# Antibody Fv variants against a gamma-glutamylcyclotransferase AIG2-like protein

The target was a bacterial gamma-glutamylcyclotransferase AIG2-like domain-containing protein.

Target sequence: MSTELLFSYGTLRQPEVQRSIFGRELDGRTDAIIGYELDFVTITDPEVVAVSGSDRHPILRPSQAPDAHVDGTVFAISTAELAAADDYEVDAYRRISVPLRSGAQAWVYVFAD

Starting Fv, numbered sequentially along each chain: VH: EVQLVESGGGLVQPGRSLRLSCTASGFTFSDKWLSWVRQAPGKGLEWVAEIRTKRNSYHTEYAESVKGRFTISRDDSKSIVYLQMNSLRTEDTALYYCTRQLRFGGPFGYGYYWLMYVWGKGTTVTVSS VL: DIQMTQSPSSVSASVGDRVTITCRASQSISFFLNWYQQKPGKAPKLLIYAADNLVSGVPSRFSGSGSGTDFTLTISSLQPEDFASYFCQQWSFSSYTFGGGTKVEME

Folding the sequences together gives this model.
């Protein structure tokens, strides 16, 4: 059985989200992405701005700062579960593979340009 | 301006069928998940069905009370979502709202938000002998 | 399925009163809960999303709180336009269950 690693710095860390998407709670361990920071993107969808009162939303962005990192949790999932995650994700995000502080290679969703 | 306009309601006998339509304008229809929500006279709100986008292979979900009898579908070229209601029962009598789901953030990103902000005015379905 | 128990089913109140409405989920839904207002003959209007985020343009007398299983909508000083029905809605990825509603009516 193939195992994929999925890194989350946000909502997926909640067991309720895991159960909703994957039908189970995931095995996670603490890790970090090096060379990234949490930053903001300007949201142009007028309805999102109208509802939230903000045109700025957090995203994961590459950073040149010497200590840049984002803490999070890495989860082991199946290839089928990774495909289900891709189908569920909001269109504004895409998946890339990155090295973690631990040395593992993991998938993460980033803002699509 | 963003609008959802429902149509196709009416009086129908139990066991018969009816198709509701919801015409959308003022937004990119093909990118949004859509839902039907109903409200029986003097009662609360009940979510009925949702349909997702082409990216989601047009995945659908149904409330248990309508599963097997109702079918939600969409025509992205016309910006219309449909609710085909078969084997209607008196308890299906309600005002049927079309509503658009708004999603932002991301379940795998920092924050995730889901809500129903834009609603139509509804179309009335009465199932009576 | 997640059951949403909303209480009270109705409340009689006067302008200026503090009104508190509660919703309880049958299992934890984290902060995945919205609040809606509905006036007679009108579609529901979103007030609060994700437990405590006030929709832009909604008066600040409305507030939401809670996480997990217990959630509260508070109207700090009831105004004449606030006499309406209120509904909570959970939004797990598998269903979108509404509470049974609370009718706020003039005493």
């Amino acid at each position: 059985m193939s195992t994929e690693l999925l890194f989350s710095y946000g909502t997926l860390r909640q067991p309720e989200v895991q159960r909703s998407i994957f039908g189970r709670e995931l095995d996670g361990r603490t890790d970090a992405i090096i060379g990234y920071e949490l930053d903001f993107v300007t949201i142009t969808d007028p309805e999102v701005v109208a509802v939230s009162g903000s045109d700025r939303h957090p995203i994961l962005r590459p950073s040149q700062a010497p200590d840049a990192h984002v803490d999070g949790t890495v989860f082991a999932i199946s290839t089928a579960e990774l495909a289900a995650a891709d189908d569920y994700e909001v269109d504004a995000y895409r998946r890339i593979s990155v090295p973690l502080r631990s040395g593992a290679q993991a998938w993460v969703y980033v803002f699509a340009d | 301006e963003v609008q959802l306009v429902e149509s196709g309601g009416g009086l129908v006998q139990p066991g018969r069928s009816l198709r509701l339509s919801c015409t959308a304008s003022g937004f990119t229809f093909s990118d949004k998940w859509l839902s039907w929500v109903r409200q029986a006279p003097g009662k609360g709100l009940e979510w009925v069905a949702e349909i997702r986008t082409k990216r989601n292979s047009y995945h659908t979900e149904y409330a248990e009370s309508v599963k097997g009898r109702f079918t939600i579908s969409r025509d992205d070229s016309k910006s219309i979502v449909y609710l085909q209601m078969n084997s209607l029962r008196t308890e299906d009598t309600a005002l049927y709202y079309c509503t658009r789901q708004l999603r932002f953030g991301g379940p795998f990103g920092y924050g995730y938000y889901w809500l129903m902000y834009v609603w139509g005015k509804g179309t009335t379905v009465t199932v009576s002998s | 399925d997640i059951q949403m128990t909303q209480s009270p089913s109705s409340v009689s109140a006067s302008v200026g009163d503090r009104v508190t409405i509660t919703c309880r989920a049958s299992q934890s839904i984290s902060f995945f809960l919205n609040w809606y207002q509905q006036k007679p003959g009108k579609a529901p209007k979103l007030l609060i999303y994700a437990a405590d985020n006030l929709v832009s343009g909604v008066p600040s007398r409305f507030s939401g709180s809670g996480s997990g299983t217990d959630f509260t909508l508070t109207i700090s000083s009831l105004q004449p336009e606030d006499f309406a029905s209120y509904f909570c809605q959970q939004w797990s990825f598998s269903s979108y269950t509404f509470g049974g509603g609370t009718k706020v009516e003039m005493e």

All structures and effects on binding described here were predicted by computer, not measured.

1. VL S28→G, in CDR-L1, left predicted affinity about the same as that of the starting design, which remained the reference, meaning the best design so far. The serine had hydrogen-bonded to target E16, whereas glycine only grazed target E16 and R19. That bond apparently contributed little.

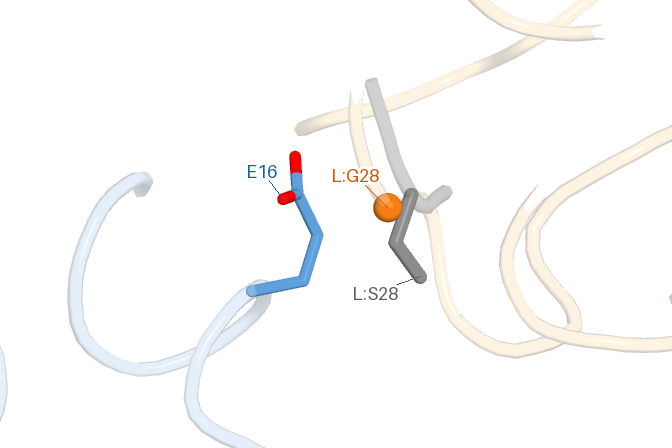
VL S28→G beside target E16, with the old side chain in gray, the new one in orange and target residues in blue. Each close-up shows one of several predicted models, with close polar atoms joined by dashes; some don't hold up in repeat predictions, and the text doesn't count them.

2. VL F31→Y, also in CDR-L1, gave higher predicted affinity and became the reference. Both rings lay against target Q14, and elsewhere VH R55 stopped packing against target D91. A hydroxyl may suit the polar surroundings of a glutamine, but no new hydrogen bond appeared, and the contacts did not explain the gain.

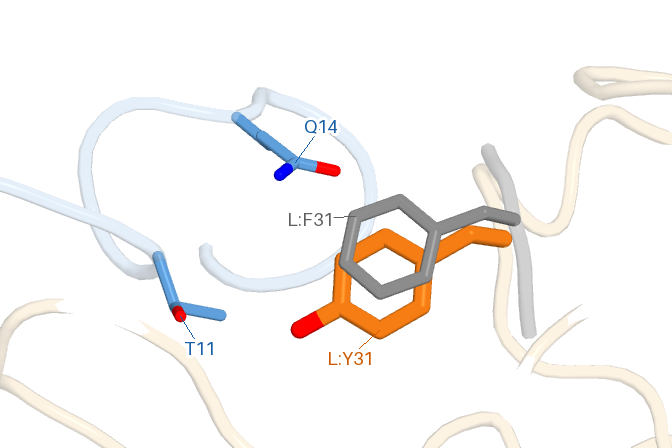
VL F31→Y with target T11 and Q14.

3. With VH G106→S, in CDR-H3, predicted affinity was much higher, and the replacement was kept. Glycine had hardly reached target T11 and Y93, while serine hydrogen-bonded to target E89 and rested against Y93. Nearby, VH F108 gained contact with target L6, and a backbone hydrogen bond to target T11 was gained at VH G109 and lost at VH Y112. The small hydroxyl side chain probably helped by giving the carboxylate a partner, and replacing glycine may also have steadied the loop.

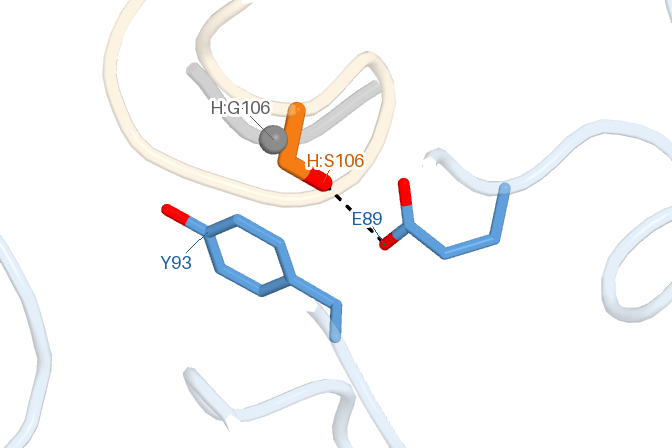
VH G106→S with target E89 and Y93.

4. VH L115→V and VH Y117→M in CDR-H3, together with VL S94→D in CDR-L3, made no appreciable difference to predicted affinity and were not retained. VH position 115 only brushed target V51 with either side chain, and VL position 94 had no consistent target contact. Methionine preserved the tyrosine's contact with target V51 but not with E47, and the salt bridge from VH K32 to target D45 disappeared. Either these losses mattered little or something offset them, such as the new contact between VH F104 and target V51.

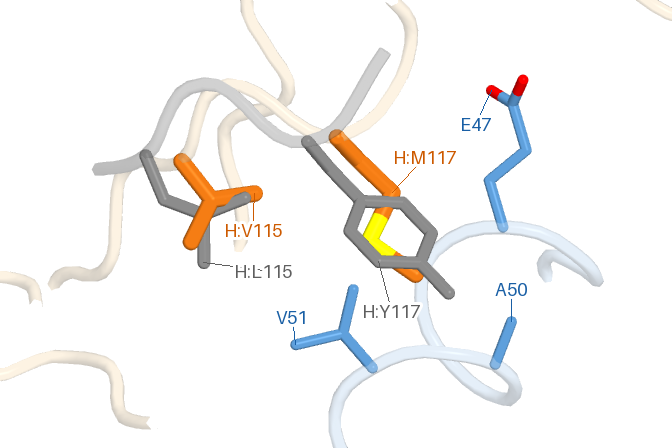
VH Y117→M and VH L115→V with target E47, A50 and V51.

5. VH Y110→K, in CDR-H3, lowered predicted affinity, so the reference stood. The tyrosine had lain against target Y9, L38, P58 and I59. Lysine kept most of this largely nonpolar patch, but lost I59 and brought its positive charge near target R13. Reduced packing or charge repulsion could have accounted for the drop in this sequence background.

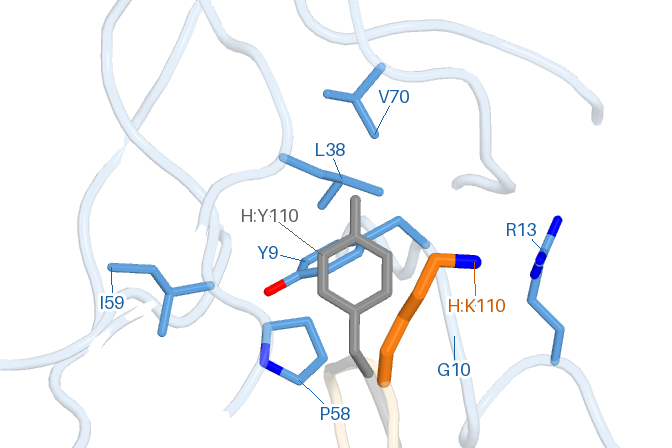
VH Y110→K among target Y9, R13, L38, P58 and I59.

6. A variant combining VH K32→Y in CDR-H1, VH N56→Q in CDR-H2 and VH Y110→K had lower predicted affinity than the reference and was set aside. Tyrosine at VH position 32 gave up the salt bridge to target D45, while glutamine maintained the asparagine's hydrogen bond to the backbone of target D87. VH K110 again lacked contact with target I59, although its backbone bonded to target H57. Since that lysine had been unfavorable alone, the result said little about the other two replacements.

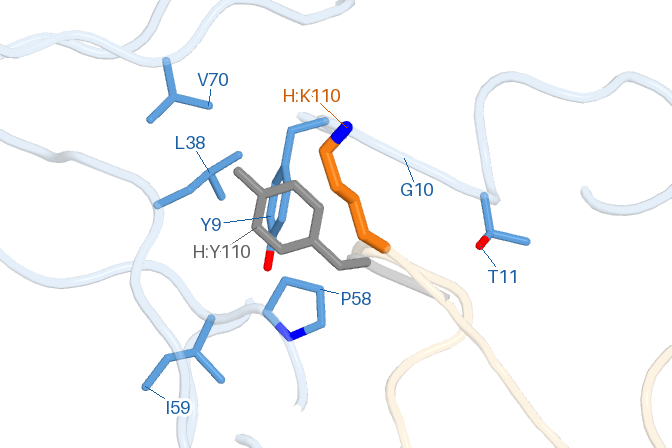
VH Y110→K with target Y9, T11, L38, P58 and I59.

7. VH S106→G, VH P107→I and VL F32→R together made predicted affinity much lower, and none was kept. Glycine lost the serine's hydrogen bond to target E89 and most of its contact with Y93. Isoleucine retained the proline's contact with target Y88 and added E89, and the backbone hydrogen bond at this position switched from target L12 to E89. In CDR-L1, arginine traded the phenylalanine's packing against target V17 for a hydrogen bond to Q14 and a salt bridge with E16. Given variant 3, losing the serine was a likely contributor, though the three effects could not be separated.

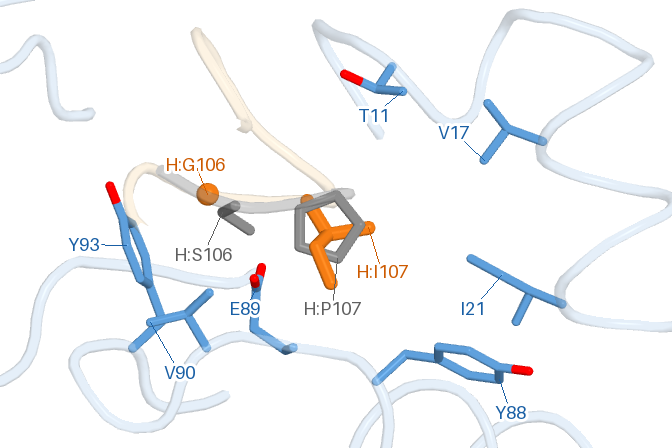
VH P107→I and VH S106→G with target T11, Y88, E89 and Y93.

8. When VH Y117→M was made alone, predicted affinity was essentially unchanged, and the reference kept its tyrosine. As in variant 4, methionine held on to target V51 and let go of E47, and the salt bridge between VH K32 and target D45 was lost. Neither the aromatic ring nor that salt bridge seemed essential.

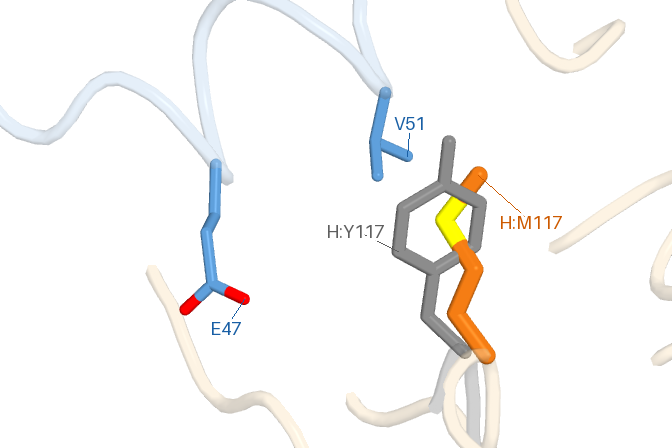
VH Y117→M with target E47 and V51.

9. VH Y110→K, VH G111→E and VL S94→D jointly produced higher predicted affinity, and all three entered the reference. Lysine once more contacted target Y9, L38 and P58 without reaching I59. Its neighbor in CDR-H3 changed from a glycine that skimmed target T11 to a glutamate lying against target P58, while VL D94 made only marginal contact with target S20. Elsewhere, VH R52 and VH F108 gained contact with target Y88, and VL F93 with target I21. The glutamate may have added packing and balanced the adjacent lysine's charge, but no variant isolated it. A replacement that was unfavorable alone could evidently belong to a favorable combination.

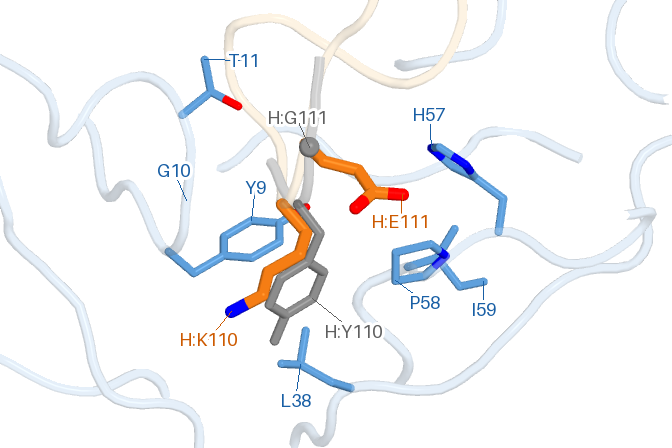
VH Y110→K and VH G111→E with target Y9, T11, L38, P58 and I59.

10. For VH N56→G, VH S106→G and VH F108→L in combination, predicted affinity was far lower, and the variant was dropped. The glycines removed hydrogen bonds to the target D87 backbone and to target E89, respectively. In CDR-H3, VH F108 had occupied a mostly hydrophobic pocket formed by target L12, I21, F22, A85, Y88, E89 and Y109, whereas leucine reached only L6, L12 and Y109. Poorer filling of the pocket and the missing hydrogen bonds were both plausible causes, and their shares remained unknown.

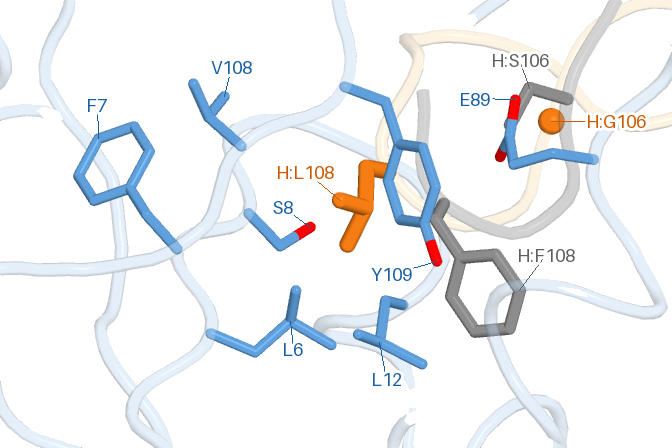
VH F108→L and VH S106→G with target L6, L12, E89 and Y109.

11. VH K110→P resulted in lower predicted affinity, so lysine stayed. Proline still met target Y9 and P58 but no longer L38. VH F108 also shifted, gaining target L6 while losing F22 and Y88, and VH R52 lost contact with target Y88. The short, rigid ring may have covered the patch less well and strained the surrounding loop.

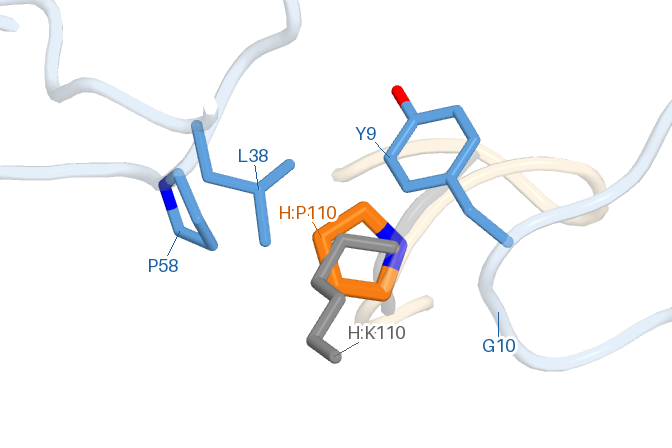
VH K110→P with target Y9, G10, L38 and P58.

12. After VH P107→A, predicted affinity was about level with the reference, which was retained. Alanine preserved the contact with target Y88 and added packing and a backbone hydrogen bond to target E89. New hydrogen bonds also linked the VH F108 backbone to target E89 and VH Y112 to target Y88, while VH F108 lost contact with target F22. Proline thus appeared dispensable here, and the additional bonds brought no net benefit.

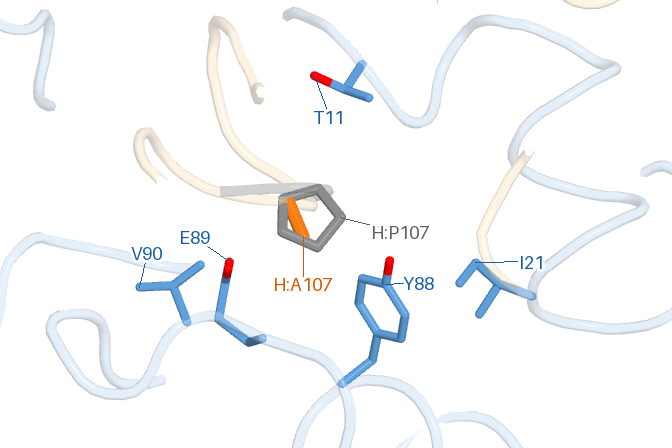
VH P107→A with target T11, I21, Y88, E89 and V90.

13. VH G109→K, in CDR-H3, led to much lower predicted affinity and was not carried forward. The main-chain hydrogen bond with target T11 survived, and lysine added packing against target Y9 and Y93 and a salt bridge with E89, so its own contacts did not explain the drop. However, VH F108 lost contact with target F22 and Y88, and VH R52 with target Y88. Fitting a long side chain where there had been none may have distorted the loop, and burying a charge may have cost more than the salt bridge returned.

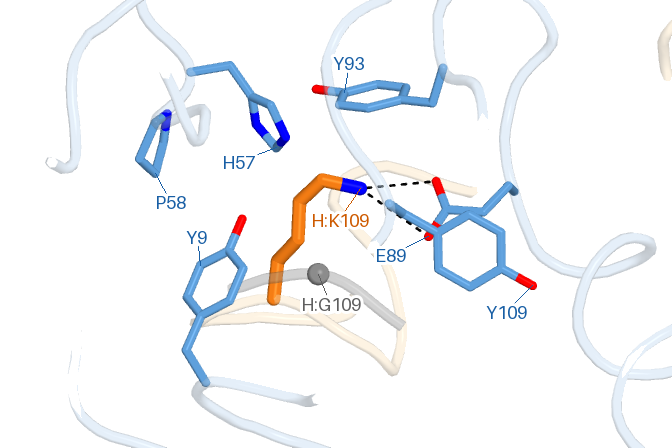
VH G109→K among target Y9, H57, P58, E89, Y93 and Y109.

14. VL Y31→Q scarcely moved predicted affinity, and tyrosine remained in the reference. By this stage the ring only grazed target T11 and Q14, and glutamine had similarly faint contact with Q14. Taken with variant 2, this hinted that polarity mattered more than an aromatic ring at this position, although the two comparisons had different backgrounds.

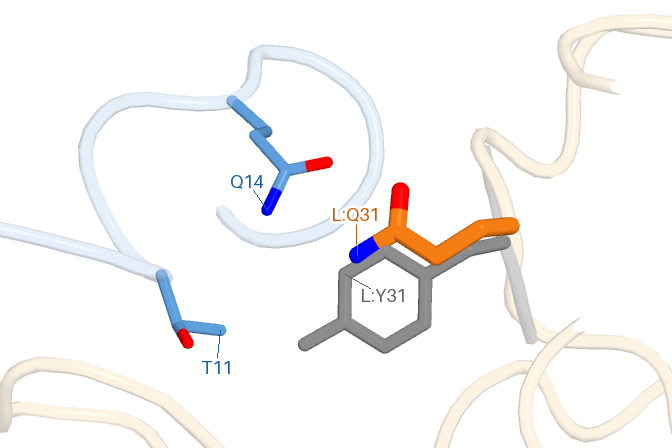
VL Y31→Q with target T11 and Q14.

15. VH F104→L, in CDR-H3, yielded much the same predicted affinity and was not adopted. Both side chains sat against target V48, suggesting that a smaller hydrophobic group was enough for this helical surface.

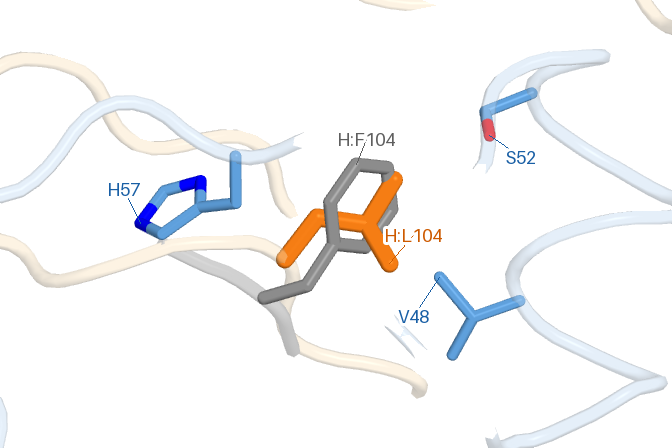
VH F104→L with target V48, S52 and H57.

16. With VH R100→L, at the base of CDR-H3, predicted affinity was lower, and arginine was retained. It had formed a salt bridge with target E47, whereas leucine made no lasting target contact. VH V2 came to lie against target E47, but that nonpolar contact apparently could not make up for the lost charge pair.

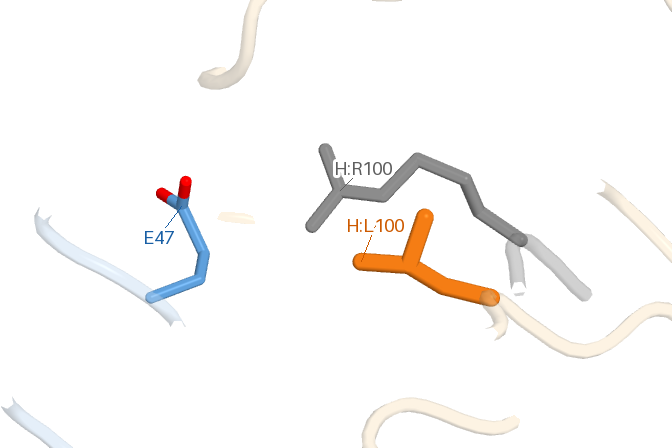
VH R100→L with target E47.

The best design overall was variant 9, which carried VH G106→S, VH Y110→K, VH G111→E, VL F31→Y and VL S94→D. Its predicted affinity was much higher than that of the starting Fv, and its interface was modelled with confidence.

Final Fv: VH: EVQLVESGGGLVQPGRSLRLSCTASGFTFSDKWLSWVRQAPGKGLEWVAEIRTKRNSYHTEYAESVKGRFTISRDDSKSIVYLQMNSLRTEDTALYYCTRQLRFGSPFGKEYYWLMYVWGKGTTVTVSS VL: DIQMTQSPSSVSASVGDRVTITCRASQSISYFLNWYQQKPGKAPKLLIYAADNLVSGVPSRFSGSGSGTDFTLTISSLQPEDFASYFCQQWSFDSYTFGGGTKVEME

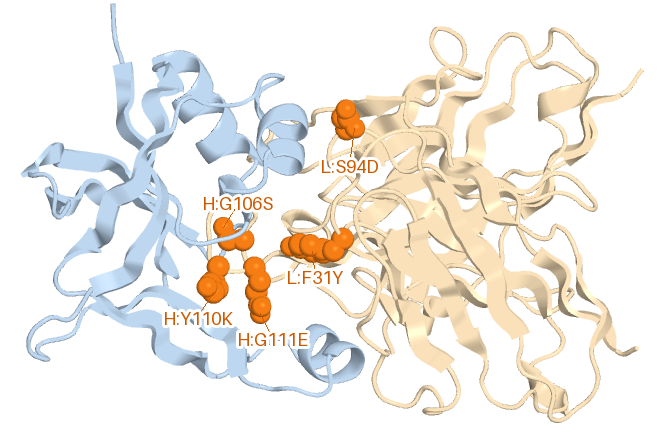
The whole final complex, with the target in pale blue, the binder in pale orange and side chains that differ from the start as orange spheres.

The predictions favored an interface centered on a closely fitting CDR-H3. The clearest preferences were a small hydrogen-bonding side chain at VH 106 for target E89, glycine at VH 109 beside target T11, and arginine at VH 100 opposite target E47. A large aromatic residue at VH 108 probably suited the hydrophobic pocket, although it was only ever replaced alongside other residues. At VH 110, the models favored a side chain long enough to span target Y9, L38 and P58, with lysine favorable only in the company of VH E111 and VL D94. Around this core, VH R55 and VH N56 bonded to the target backbone near D87, and VL F93 covered target V17, I21 and Y88, but their individual contributions were not tested.

The predictions leaned toward a polar residue at VL 31 and tolerated VL G28, VH L104, VH A107 and VH M117, each taken singly. They disfavored returning VH 106 to glycine, putting a long charged side chain at VH 109, placing proline or an unaccompanied lysine at VH 110, and exchanging the charge at VH 100 for a hydrophobic group.